# Fitting a minibinder to aromatic and charged surfaces

How can one small protein cover aromatic rings, which favor nonpolar company, while also satisfying an acid and a base that favor water? This site on a transglycosylase SLT domain-containing protein from Pseudomonadota poses that problem to a 69-residue helical minibinder. All structures and effects described here come from computation, not from experiment.

Target sequence: MNFISLCRRTVLRRLLICLLILAITPASDAYADCFAQAGKKYAIDPLLLQAIAQVESSMNPRALNRNRNGSEDLGLMQINSSHLVRLGKDGITRQQLLDDACLSVMVGAGILSEFIGQFGYTWRAVGAYNAGGGAGRDVLRERYAGKVIREYRRLSARPALIAPEKM

Starting binder: MTKEEAIEFVRKAAAENEELRKNPGNLAFLIDMIREAESEEEIIAFVRRYLSTFLDEETSQELLDEFLS

Each design mutates the incumbent, the best binder so far, and is compared with it. Mutations carry forward only when their design becomes the incumbent.

## The polar edges

What happens with T53V, in binder helix 4?

Prediction: The mutation is predicted to be harmless, and the start remains the incumbent. Threonine only grazes target I44 and D45, whereas valine rests against D45 and P46. Trading a hydroxyl for a methyl adds packing without an evident advantage.

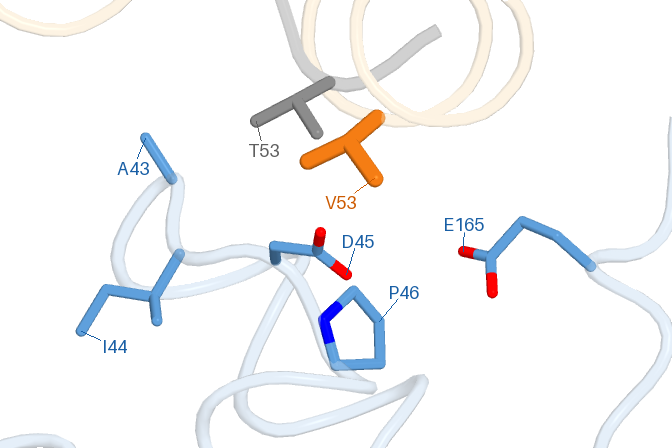
T53V beside target I44, D45 and P46, with the old side chain gray, the new one orange and target residues blue. The close-ups each come from a single predicted structure, whose polar contacts are dashed; a bond that most other predictions lack is treated as absent in the text.

How does E38Q, which neutralizes a binder loop residue, fare?

Prediction: Binding is predicted to stay about the same, so the incumbent stands. Glutamate forms a salt bridge with target R153. Glutamine keeps the packing against that arginine and makes a hydrogen bond instead, apparently an adequate substitute.

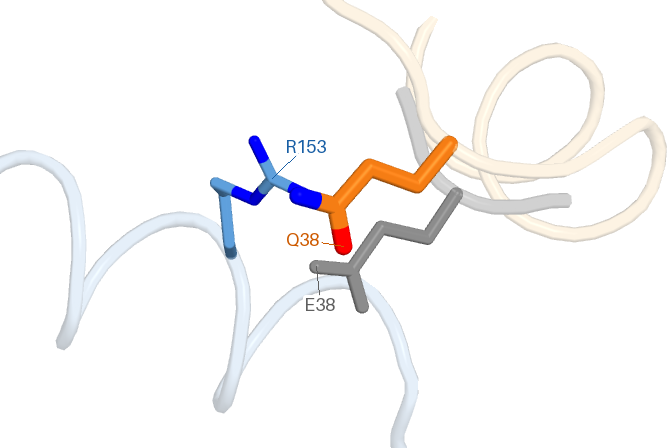
E38Q next to target R153.

What about reversing a charge in helix 3 with E36K?

Prediction: This is predicted to be helpful, and it becomes the incumbent. Both residues make a backbone hydrogen bond with target R153, so the contacts do not explain the gain.

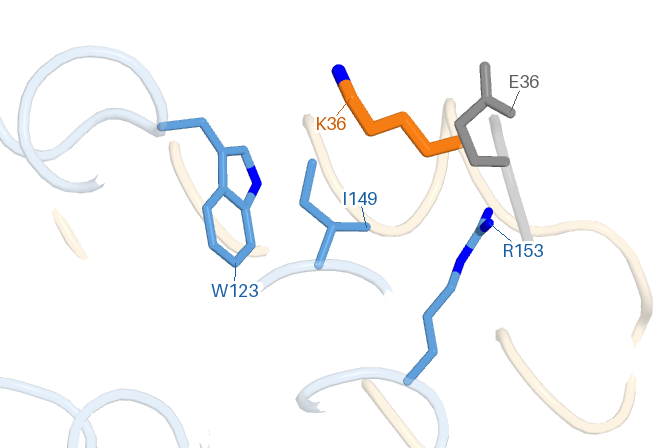
E36K near target W123 and R153.

## The aromatic patch and its neighbors

What does M33W do in helix 3?

Prediction: It is predicted to impair binding severely. Methionine lies against target W123 and Y152, while the tryptophan design has no reliable bound arrangement. A rigid double ring may not fit where a slender, flexible chain does.

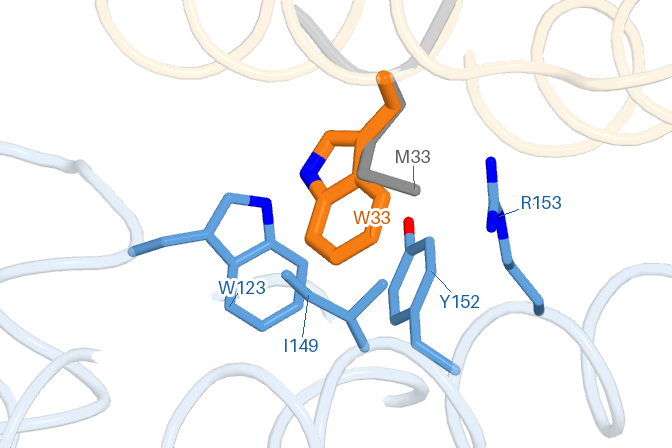
M33W overlaid on the earlier pose, beside target W123 and Y152.

How does N26A+F29Y+E42S+R49E, spanning helices 3 and 4, compare?

Prediction: The set is predicted to be very harmful, and no convincing complex emerges. In the incumbent, binder N26 hydrogen-bonds to target Y121, and binder F29 covers target Y121, T122 and W123. Binder E42 pairs with target R153, and binder R49 leans on target L47. Lost polar bonds or a new acid near target D45 could contribute, but the effects cannot be separated.

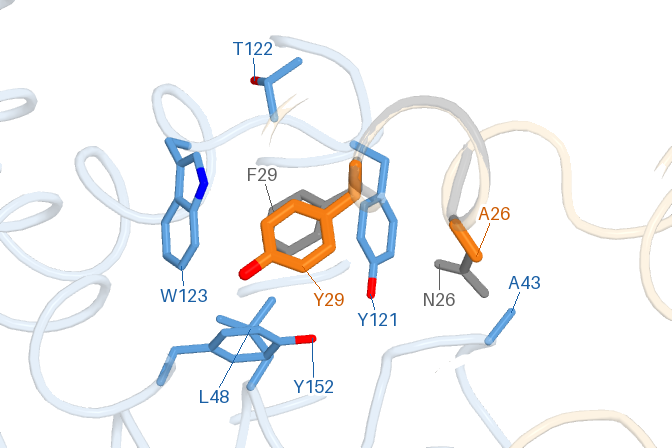
F29Y+N26A overlaid on the earlier pose, near target Y121, T122 and W123.

What follows from F29W+M33Q+Q61L+D65E?

Prediction: Binding is predicted to be greatly impaired, with the binder's placement uncertain. Binder Q61 and D65, in helix 5, have no lasting target contacts, whereas F29 and M33 both meet target W123. Extra bulk and polarity on the aromatic patch are therefore the likelier causes.

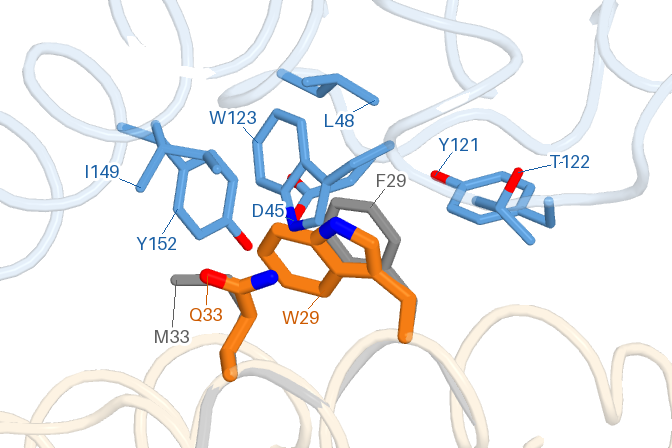
F29W+M33Q overlaid on the earlier pose, near target Y121, W123 and Y152.

What is the effect of F46R in helix 4?

Prediction: Arginine is predicted to be very harmful. Phenylalanine sits against target Y152 and S156, and the mutant finds no dependable pose. A charged group is probably a poor substitute for a nonpolar ring here, especially near target R153.

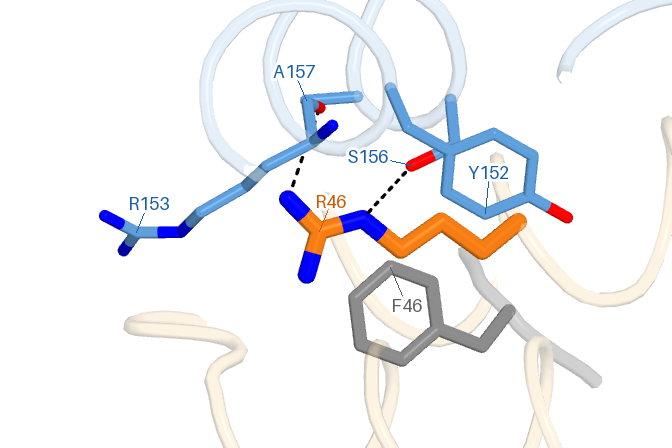
F46R beside target Y152, R153 and S156.

And E42A+A45V+F46M+E57I, in helices 4 and 5?

Prediction: Together they are predicted to impair binding sharply, leaving no trustworthy complex. The set removes binder E42's salt bridge to target R153 and the ring against target Y152, and it enlarges binder A45 beside target S156. Binder E57 only brushes target K166 in the incumbent. No single mutation can take the blame.

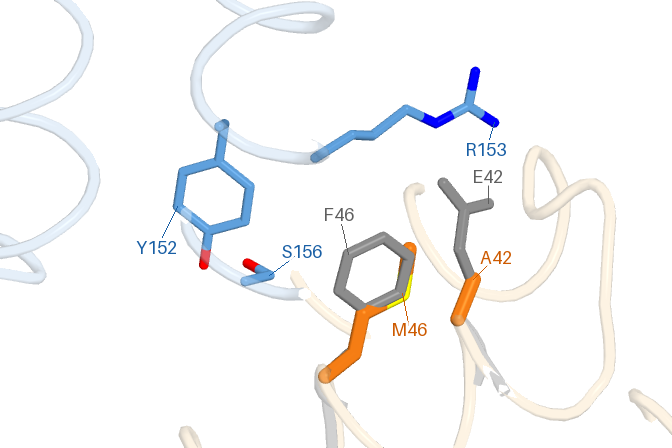
F46M+E42A overlaid on the earlier pose, near target Y152, R153 and S156.

What if F29L replaces a ring in helix 3 with a branched chain?

Prediction: Leucine is predicted to be harmless, and the incumbent stays. It keeps contact with target Y121 and W123 but not T122. Binder N26 gains a hydrogen bond to the backbone of target D45, and binder D32 gains one to target W123. Meanwhile, binder A45 and F46 lose contact with target S156 and Y152, respectively. These changes may roughly cancel.

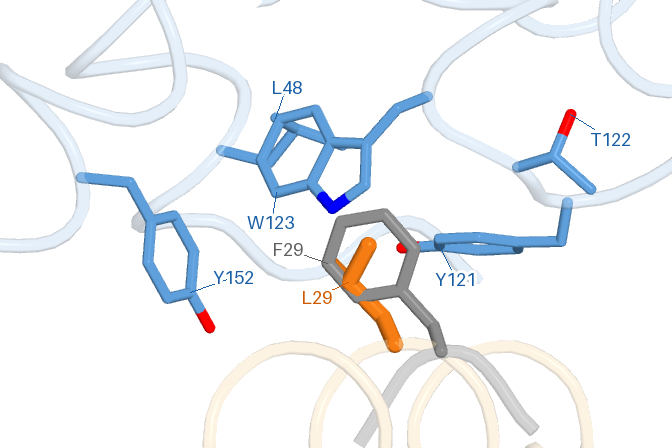
F29L against target Y121, T122 and W123.

## Around the target's A43 loop

How does the same exchange, F54L, play out in helix 4?

Prediction: It is predicted to improve binding greatly and becomes the incumbent. Phenylalanine makes no consistent target contact, but leucine settles against target A43. Binder T53 gains packing on target A43 and I44, and binder R49 on target D45, although binder N26 loses its hydrogen bond to target Y121. The smaller side chain may let the helix sit closer to the loop.

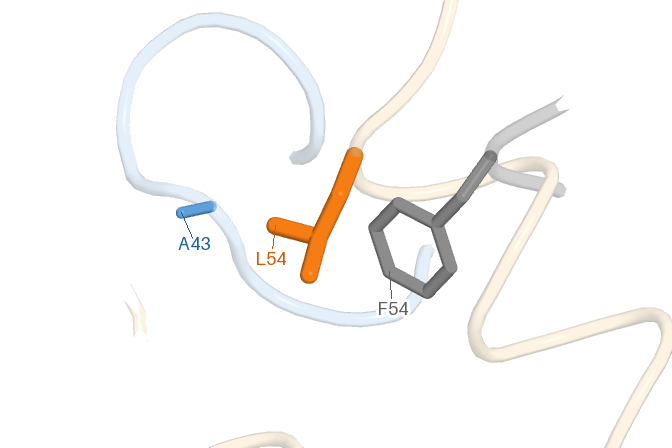
F54L beside target A43.

What comes of N26Y+R49W+L54F+L55Q?

Prediction: The combination is predicted to be very harmful, and the binder shifts. Its Y26 keeps a hydrogen bond to the backbone of target A43 and adds packing, but W49 gives up the salt bridge to target D45. Binder F54 loses target A43, and Q55 loses a backbone hydrogen bond with target K40. Undoing F54L probably accounts for part of the decline.

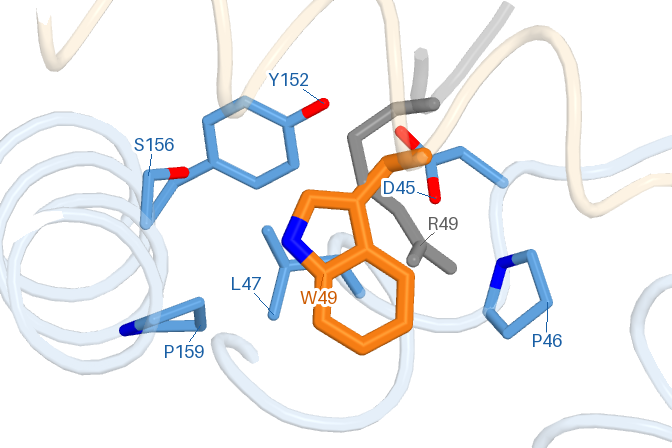
R49W near target D45, L47 and S156.

What does the charge reversal D65R do in helix 5?

Prediction: It is predicted to be neutral and is not kept. Neither residue engages the target steadily, which plausibly explains the indifference to charge.

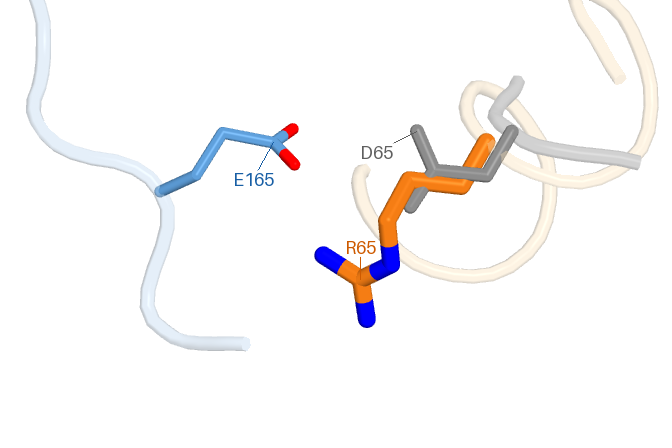
D65R with target E165.

How does L54S, a smaller and polar replacement, compare?

Prediction: Serine is predicted to impair binding severely. Leucine's contact with target A43 gives way to an unresolved pose. Since phenylalanine also trails leucine, this position seems to need both nonpolar character and a suitable shape.

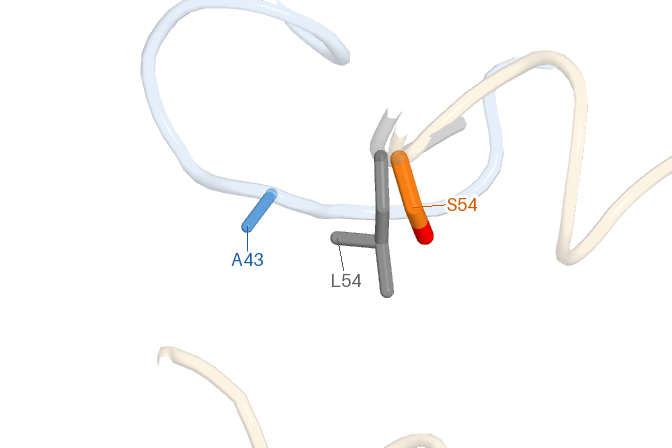
L54S overlaid on the earlier pose, beside target A43.

## Across the binding face

What results from M33Q+F46I+T53S+L54S?

Prediction: This design is predicted to be very harmful to binding and has no credible docked structure. It alters the residues covering target W123, Y152 and S156, as well as those on the A43 to D45 loop. L54S is damaging alone and may suffice, so little can be inferred about its companions.

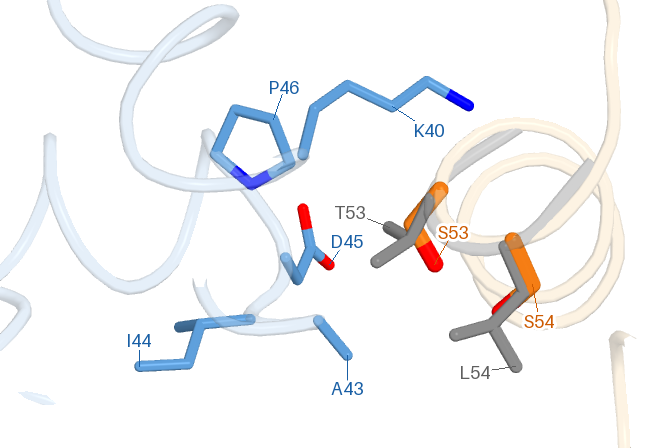
T53S+L54S overlaid on the earlier pose, near target A43, I44 and D45.

What about N23H+A28G+L30A+K36E, in helix 3 and the preceding loop?

Prediction: The set is predicted to improve binding and becomes the incumbent. Histidine rests on target A43, which asparagine only skims. Binder positions 28 and 30 still lack steady target contacts, and position 36 keeps its backbone bond with target R153. Binder F29 gains target Y152, while binder T53 and L55 lose target A43 and K40, respectively. The new packing may help, but no mutation is isolated, including the return to E36.

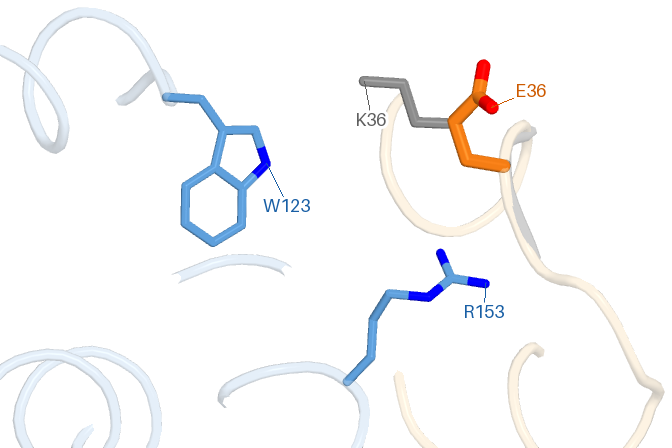
K36E near target W123 and R153.

Where does V10L+H23R+T53V+D56P lead?

Prediction: Binding is predicted to be strongly impaired. Binder position 10, in helix 1, stays off the interface, and R23 still meets target A43. Binder V53 trades target D45 for A43 and P46, while P56 newly grazes target K40. Elsewhere, backbone bonds with target K40 appear, but binder E38 loses packing on target R153, and binder E42 replaces A45 and R49 against target S156. Proline may distort the binder's loop, though these mixed contacts establish no cause.

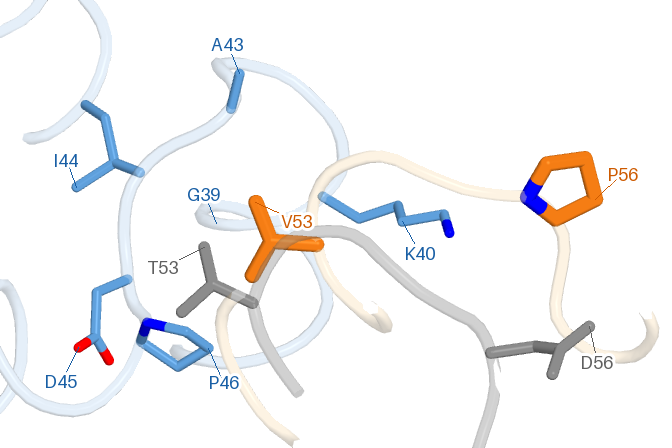
T53V+D56P near target K40, A43, D45 and P46.

How does N26D+M33Q+E36D+E42V fare?

Prediction: These mutations are predicted to be very harmful, with no well-defined complex. Binder N26, which hydrogen-bonds to the backbone of target A43, loses its side-chain donor, and binder E42 loses the charge that pairs with target R153. Glutamine puts a polar group by target W123 and Y152, while aspartate at binder position 36 could in principle keep the backbone bond with R153. Several losses may combine.

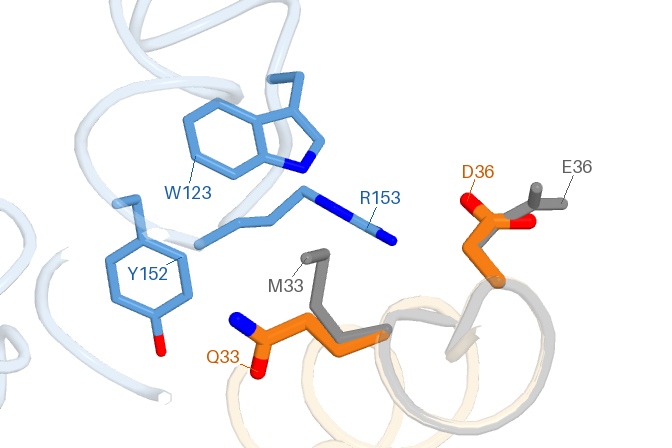
M33Q+E36D overlaid on the earlier pose, near target W123, Y152 and R153.

## The interface as a whole

The best design of the series is N23H+A28G+L30A+F54L. It has a confidently modelled interface and is predicted to bind far better than the start.

Its sequence: MTKEEAIEFVRKAAAENEELRKHPGNLGFAIDMIREAESEEEIIAFVRRYLSTLLDEETSQELLDEFLS

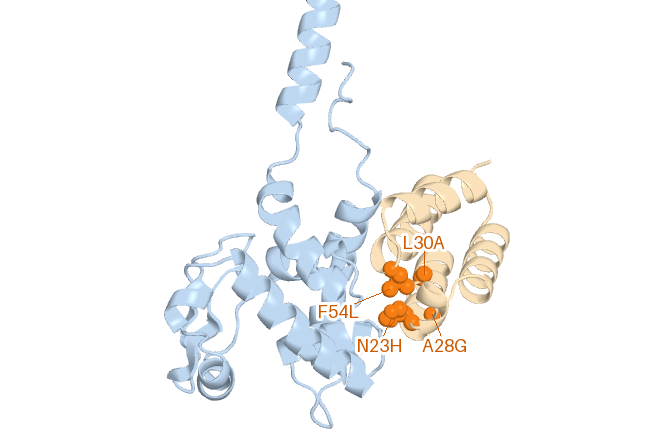
The final complex, with the target pale blue, the binder pale orange and side chains that differ from the start as orange spheres.

The predictions favor nonpolar cover for target Y121, W123 and Y152, supplied by phenylalanine or leucine at binder position 29, methionine at 33 and phenylalanine at 46. At the target's A43 loop, the clearest preference is for leucine at binder position 54. Binder H23, N26 and T53 accompany it, and valine alone at 53 is tolerated in the starting design.

Around that core, the best design matches charges, with binder R49 against target D45 and binder E38 and E42 against target R153. Glutamine also serves at 38, while the evidence for positions 23, 26, 42 and 49 comes only from combined mutations. The predictions argue against tryptophan at 33, arginine at 46, serine or phenylalanine at 54, and disturbing several established side-chain contacts at once.